Researcher: The target is a bacterial DUF1573 domain-containing protein.

Target sequence: MKTLLTIVLAALLAAPIQFDKTVHDFGEISTKAGKQTCTFTVTNDSDEDLSIFAVVPSCGCTDVVWPRETIAPGKTGKITATYSNDEGVGTFDKTLTVYTSAQKKPIILHLKGSVTKNAK

Starting minibinder: GLEEEIEIAYEIMVELIKQRVKDPKKLEEAVKFFARMFELVFKEGKSVEEAYEAAKEEFGGDDFEKKFSDKMIDDITMLMRNFKKYLSR

Predicted structure:
């Protein structure tokens, strides 16, 4: 009885997908540093093929590429995002809305950082 | 149900277009084109490739596709292909 209940609870608590991170912080970047690129790695922890239907950035200052093919159970995919770094000095927090076959609610990823004029 | 999931795919498509197309007239034109593709794929059962060629012919042939970025076309066609596969599982 307890073993069966434990298995059911563990299955209900297991996330079907996992990201290596949901926030990428570029830290301090110079206005002259150019584009800033990061990668989010998603793992398919489910027993079904995973599709990434779309990744929609919050602003045109962010370019994003995601896997075109499905990700098999136990395999990984990469979402690569590039911040333009053309908005001037200040902090930024840009989002990526990730729509997947694993769940109805999208996953929100963040690109953060602080742009300064400390160019050399 | 099936109708709700198809509506979700449609809404995602519109968000992909809005991210790239800011002008209201160009946005309306893009939505009309890809909505026709969407109908051909999800209501009439055509492949994404067949739907793209059919919609392109209706909207002015090869010169019409030059109005959209390659990335937007690729992202939307990939969405439809993957969602069609997902619905058939």
């Amino acid at each position: 009885m307890k073993t069966l209940l434990t298995i059911v609870l563990a299955a209900l608590l297991a996330a079907p997908i996992q990201f290596d991170k949901t926030v990428h912080d570029f830290g301090e970047i110079s206005t002259k540093a150019g584009k800033q690129t990061c990668t989010f790695t998603v793992t398919n922890d489910s027993d079904e093929d995973l599709s990434i239907f779309a990744v929609v950035p919050s602003c045109g200052c962010t370019d994003v590429v995601w896997p075109r093919e499905t990700i098999a159970p136990g395999k990984t995919g990469k979402i690569t995002a590039t911040y333009s770094n053309d908005e001037g000095v200040g902090t930024f927090d840009k989002t990526l809305t990730v729509y997947t076959s694993a769940q109805k609610k999208p996953i929100i990823l963040h690109l953060k950082g602080s742009v300064t004029k400390n160019a050399k | 149900g099936l109708e709700e999931e198809i509506e979700i795919a449609y809404e995602i498509m519109v968000e992909l277009i809005k991210q790239r197309v800011k002008d209201p007239k160009k946005l309306e034109e893009a939505v009309k084109f890809f909505a026709r593709m969407f109908e051909l794929v999800f209501k009439e059962g055509k492949s994404v490739e067949e739907a793209y060629e059919a919609a392109k012919e209706e909207f002015g042939g090869d010169d019409f596709e030059k109005k959209f970025s390659d990335k937007m076309i690729d992202d939307i066609t990939m969405l439809m292909r993957n969602f069609k596969k997902y619905l058939s599982r």

Modeller: All structures and binding effects here are computed estimates that experiments would have to confirm.

Researcher: Evaluate the effect of I8F and Q19H on affinity.

Modeller: Predicted affinity increases. In binder helix 1, Ile8 has no steady contact, whereas the larger Phe8 reaches the target's Phe53, Tyr99 and Lys104. His19 keeps glutamine's packing on target Val56 and Pro57 and adds a hydrogen bond to the Pro57 backbone. Binder Ile12 also gains contact with target Phe53, and binder Arg89 forms a salt bridge with target Glu48. Either mutation could be responsible, and both enter the template.

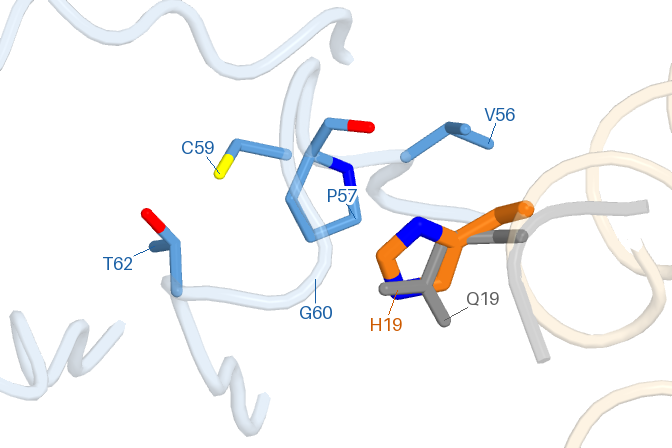
Q19H near Val56 and Pro57, with the old side chain gray, the new one orange and target residues blue. The close-ups each come from a single predicted structure, whose polar contacts are dashed; a bond that most other predictions lack is treated as absent in the text.

Researcher: Do D75Y and F83I improve binding?

Modeller: No, they are predicted to make it worse. In binder helix 4, Asp75 rests on target Trp66, but the bulkier tyrosine lies against Val56 and Pro57 instead. Ile83 retains phenylalanine's contact with target Phe53. The pose shifts, and binder Leu16 leaves target Ala54 and Val56 for Tyr99.

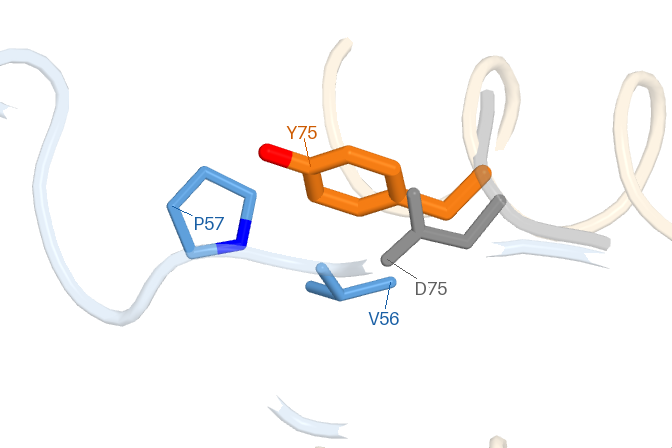
D75Y near target Val56 and Pro57, with the old binder laid onto the new pose.

Researcher: What would you expect E15L and D74P to do?

Modeller: Probably weaken binding greatly. Binder Glu15 only grazes target Val56 and Tyr99, and binder Asp74 has no steady partner, yet the variant cannot be placed reliably. Proline may disrupt helix 4, since it lacks a backbone hydrogen-bond donor.

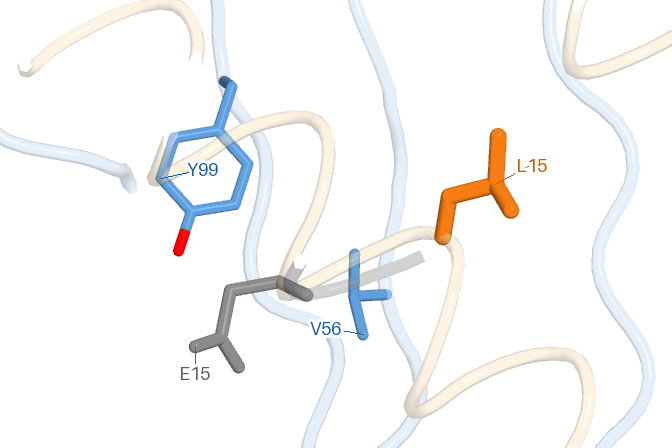
E15L near target Val56 and Tyr99, laid onto the template's pose.

Researcher: Evaluate F83N with Y86W.

Modeller: Predicted affinity falls sharply. Both binder positions still touch target Phe53, and Trp86 keeps tyrosine's contact with target Ser101, so the contacts don't explain it. Polar asparagine may suit that aromatic surface poorly, or tryptophan may be too large.

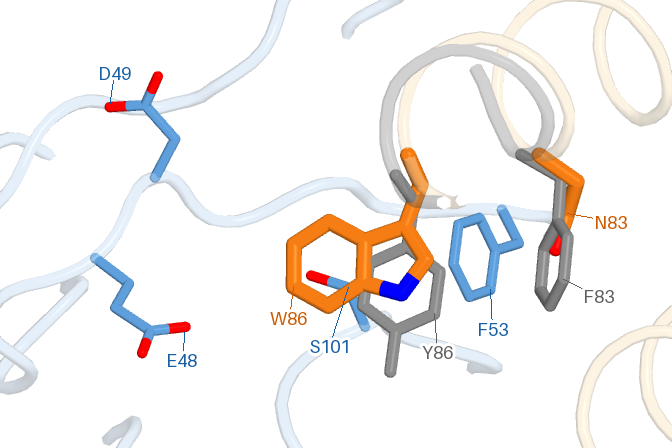
F83N and Y86W near target Phe53 and Ser101.

Researcher: Do F8W and L16P improve binding?

Modeller: No, the prediction is roughly neutral. Binder Trp8 keeps target Phe53 and Lys104 but loses Tyr99, while binder Pro16 keeps target Val56 but loses Ala54. New contacts may compensate: binder Glu15 settles on target Tyr99, and binder Lys85 on target Thr70. The template stays.

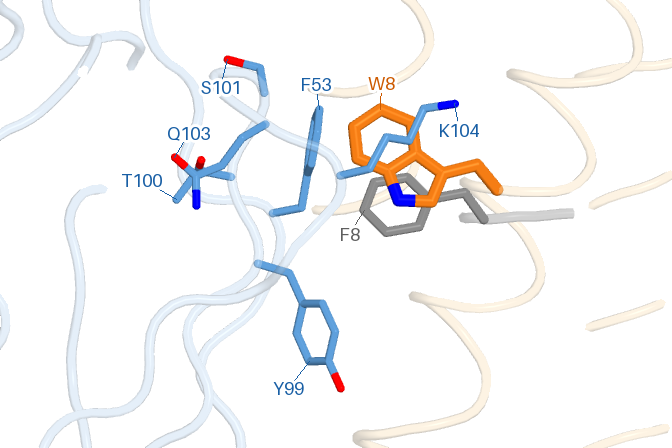
F8W near target Phe53, Tyr99 and Lys104.

Researcher: What should E15R and L16G do to binding?

Modeller: Probably weaken it. Binder Arg15, like glutamate, hardly reaches the target. Glycine removes the leucine side chain covering target Ala54 and Val56, and binder Ile12 loses target Phe53. Leaving that nonpolar patch uncovered is a plausible cause.

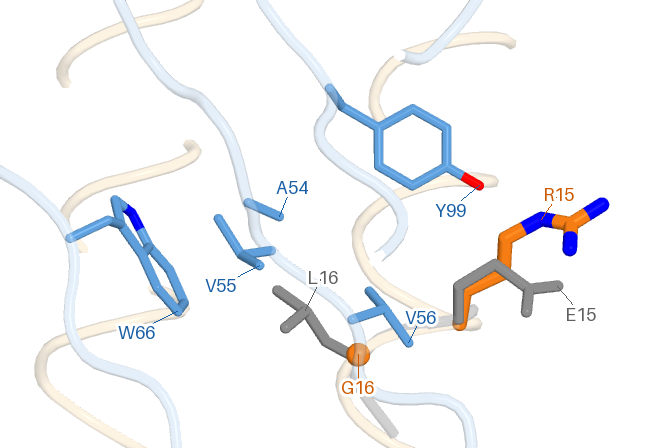
E15R and L16G near target Ala54, Val56 and Tyr99.

Researcher: Evaluate E15M with M78W.

Modeller: Computed affinity decreases. Binder Met15 sits more firmly on target Val56 than glutamate does, and Trp78, in binder helix 4, adds target Trp66 to methionine's contact with Arg68. However, binder Asn82 loses its hydrogen bond to the Arg68 backbone, and the salt bridge from binder Arg89 to target Glu48 breaks. Those losses may outweigh the added packing.

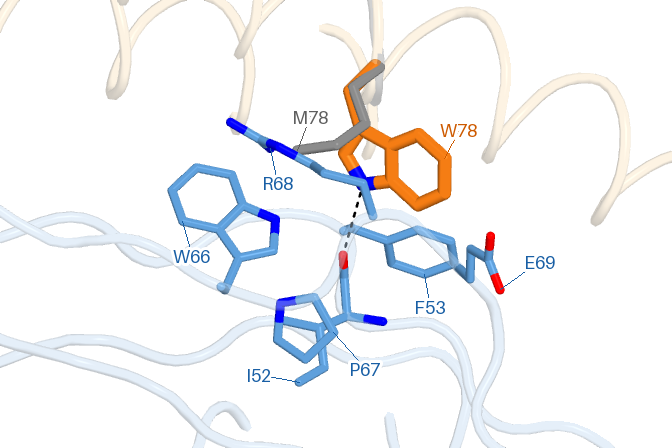
M78W near target Trp66 and Arg68.

Researcher: Do D63F and F83M help?

Modeller: No, they are predicted to be about neutral. Binder position 63, in a loop, has no steady target contact with either side chain. Binder Met83 takes over phenylalanine's place on target Phe53, suggesting that a flexible nonpolar chain can serve there.

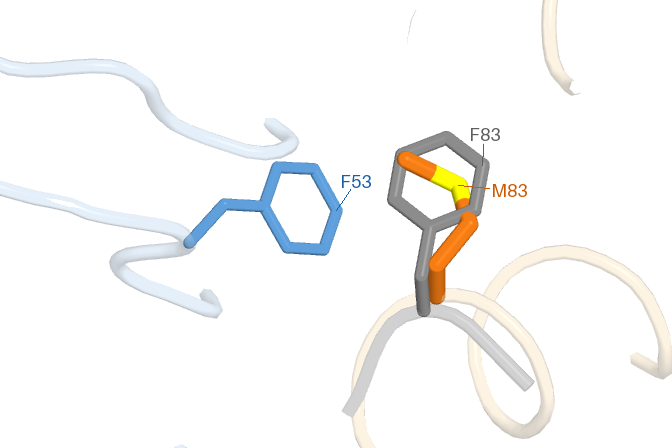
F83M beside target Phe53.

Researcher: What do you expect from E15P and D75Y?

Modeller: Probably much weaker binding. No dependable pose emerges, so the new contacts are unknown. Proline could distort binder helix 1 near target Val56, and tyrosine again replaces the small aspartate facing target Trp66.

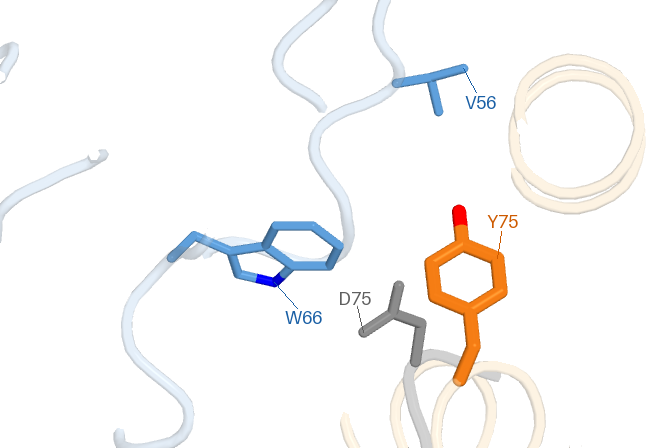
D75Y near target Val56 and Trp66, laid onto the template's pose.

Researcher: Evaluate D75E with F83L.

Modeller: Predicted affinity drops. Binder Glu75 still meets target Trp66, but binder Leu83 only brushes target Phe53, which phenylalanine covers. Binder Lys71 also trades its hydrogen bond to the target's Val64 backbone for a salt bridge with target Asp63. Either change in contacts might be costly.

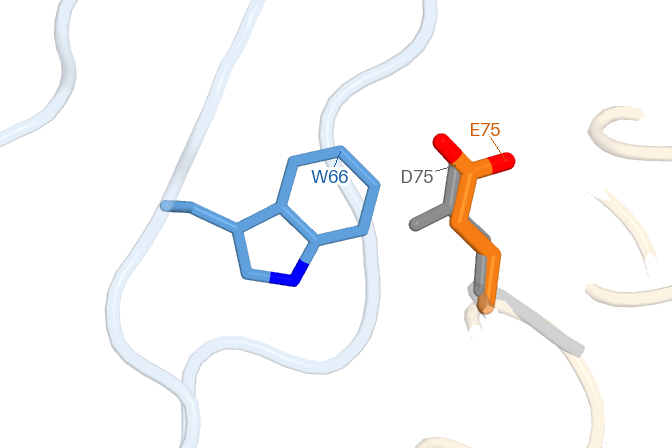
D75E beside target Trp66.

Researcher: Do H19S and M78W improve binding?

Modeller: No, the modelled result is about level. Binder Ser19 gives up histidine's hydrogen bond and most of its packing on target Val56 and Pro57. Binder Trp78 spreads across target Ile52, Phe53, Trp66 and Arg68, perhaps compensating. Binder Asn82 and Arg89 again lose their polar links, so that loss does not always mean a worse prediction.

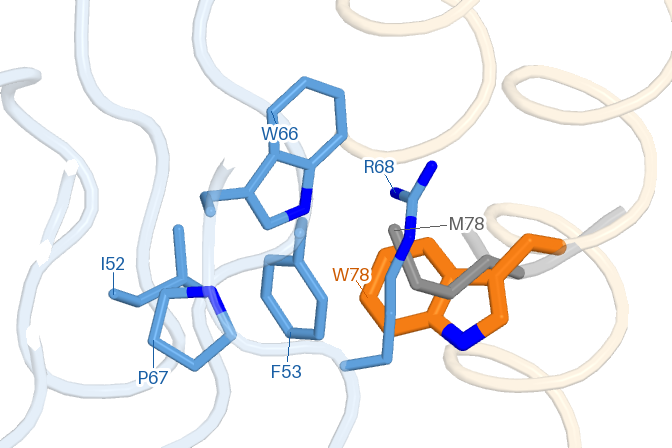
M78W among target Ile52, Phe53, Trp66 and Arg68.

Researcher: What would E15D and N82G do?

Modeller: Probably weaken binding. Binder Asp15 gains packing on target Val56 and Tyr99, plus a hydrogen bond to Tyr99. In helix 4, though, Gly82 loses asparagine's hydrogen bond to the target's Arg68 backbone and scarcely reaches Phe53. Glycine may also loosen the helix.

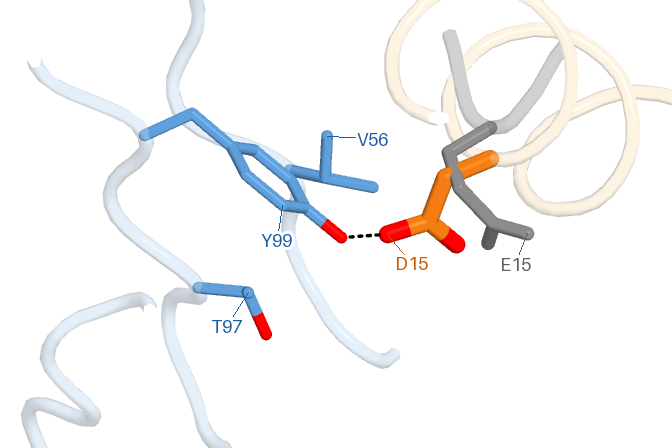
E15D near target Val56 and Tyr99.

Researcher: Evaluate D75E with L79I.

Modeller: Computed affinity decreases steeply. Binder Glu75 stays on target Trp66, but binder Ile79 touches target Ala54 rather than leucine's partner, Phe53. Binder Leu16 moves from Ala54 to Trp66, and binder Arg89 loses target Glu48, although binder Arg20 and Lys71 gain salt bridges with target Asp63. Isoleucine branches closer to the backbone, which may upset the central packing.

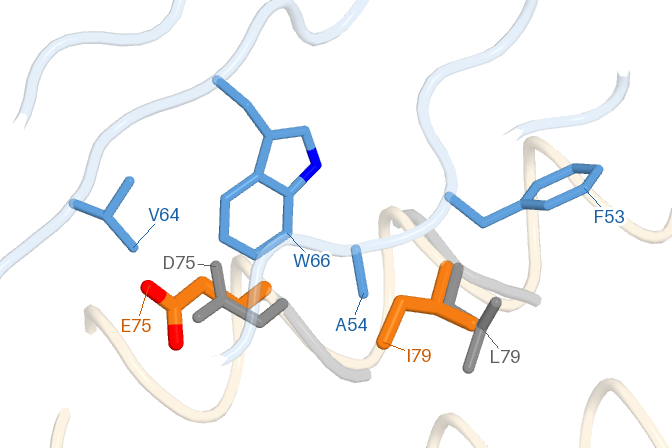
D75E and L79I near target Phe53, Ala54 and Trp66.

Researcher: Do E15S and L16R improve binding?

Modeller: No, predicted binding is far worse, with no trustworthy pose. Serine replaces a binder glutamate that makes little contact, whereas arginine puts a charge where binder Leu16 covers target Ala54 and Val56. Burying that charge is likely to be unfavorable.

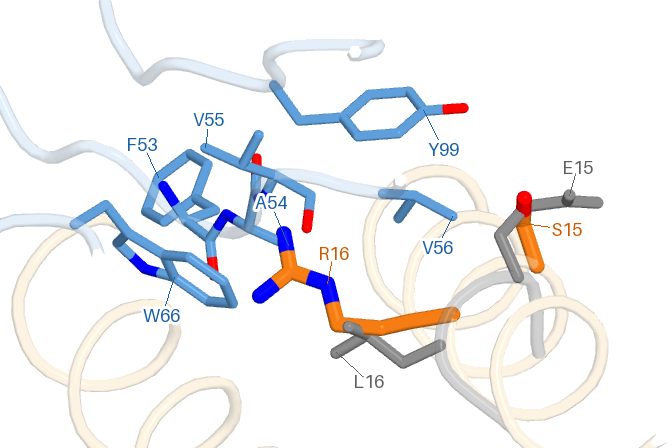
E15S and L16R near target Ala54, Val56 and Tyr99, laid onto the template's pose.

Researcher: What would you expect of L16K and D75G?

Modeller: Probably a large loss of binding, and the binder's placement is again uncertain. Lysine brings a charge to the same nonpolar patch, while glycine removes the binder side chain that leans on target Trp66. Both could contribute.

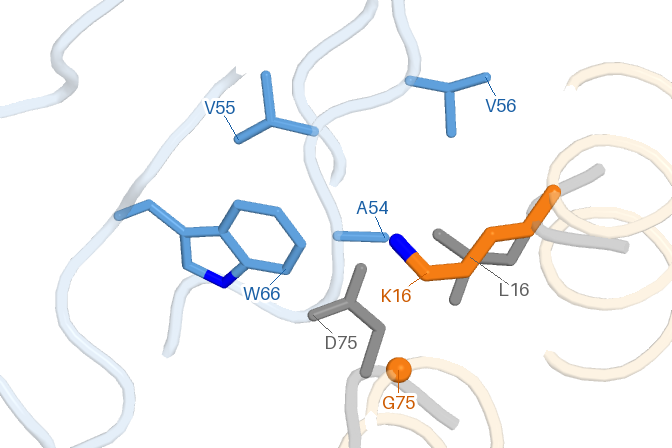
L16K and D75G near target Ala54, Val56 and Trp66.

Researcher: Evaluate E15A with M78S.

Modeller: Predicted affinity increases. Binder Ala15 packs against target Val56, which glutamate only skims, and binder Ser78 keeps methionine's contact with target Arg68. Alanine favors helices and removes a charge beside a nonpolar surface, while serine may leave Arg68 more room. Their contributions can't be separated, and both join the template.

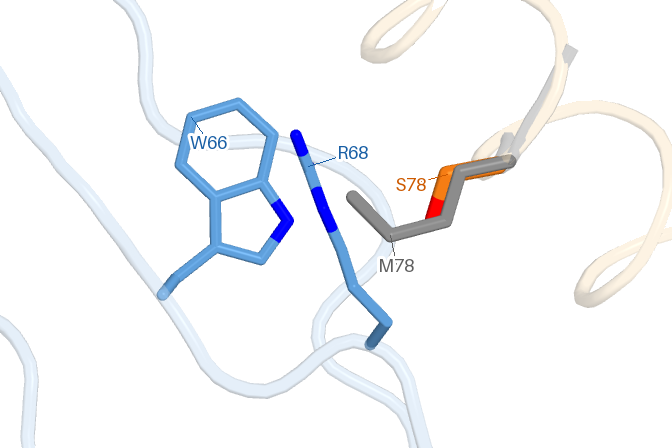
M78S near target Trp66 and Arg68.

Researcher: Which design is best overall?

Modeller: The one carrying I8F, E15A, Q19H and M78S. It has a confidently modelled interface and is predicted to bind better than the starting design.

Final sequence: GLEEEIEFAYEIMVALIKHRVKDPKKLEEAVKFFARMFELVFKEGKSVEEAYEAAKEEFGGDDFEKKFSDKMIDDITSLMRNFKKYLSR

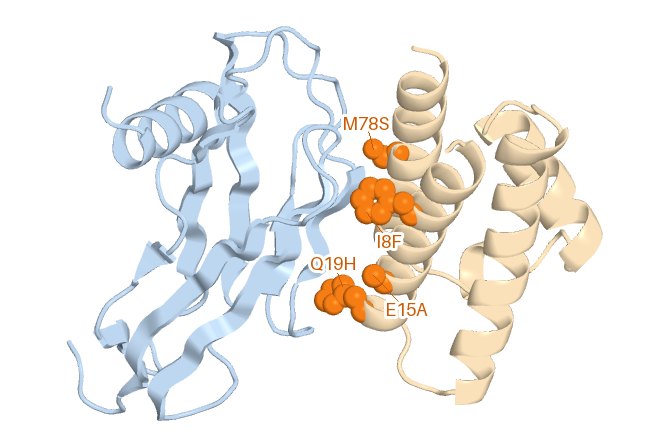
The final complex, with the target pale blue, the binder pale orange and side chains that differ from the start as orange spheres.

Researcher: What does this target want from a binder?

Modeller: The predictions favor nonpolar cover for the target's strand residues Phe53, Ala54, Val56 and Tyr99. Binder helix 1 supplies aromatic Phe8 on Tyr99, Ile12 on Phe53 and Tyr99, small Ala15 on Val56, and Leu16 on Ala54 and Val56, with His19 against Pro57. Binder helix 4 surrounds Phe53 with Leu79, Asn82, Phe83 and Tyr86, and methionine appears tolerable at 83.

They also favor polar partners around that patch. Binder Asp75 rests on target Trp66 and forms a salt bridge with Arg68, which small binder Ser78 also touches. Binder Lys71 and Asn82 hydrogen-bond to the backbones of target Val64 and Arg68, although Lys71 lies close to Arg68's like charge. Binder Arg89 engages target Glu48 and the Asp49 backbone.

Since every mutation comes paired, the cautions are tentative. The predictions argue against a positive charge or glycine at binder position 16, replacing Asp75, Leu79 or Asn82, asparagine or branched aliphatic side chains at 83, and proline at 15 or 74. Added bulk at 15 or 78 brings no predicted gain in these variants, even when it touches more of the target.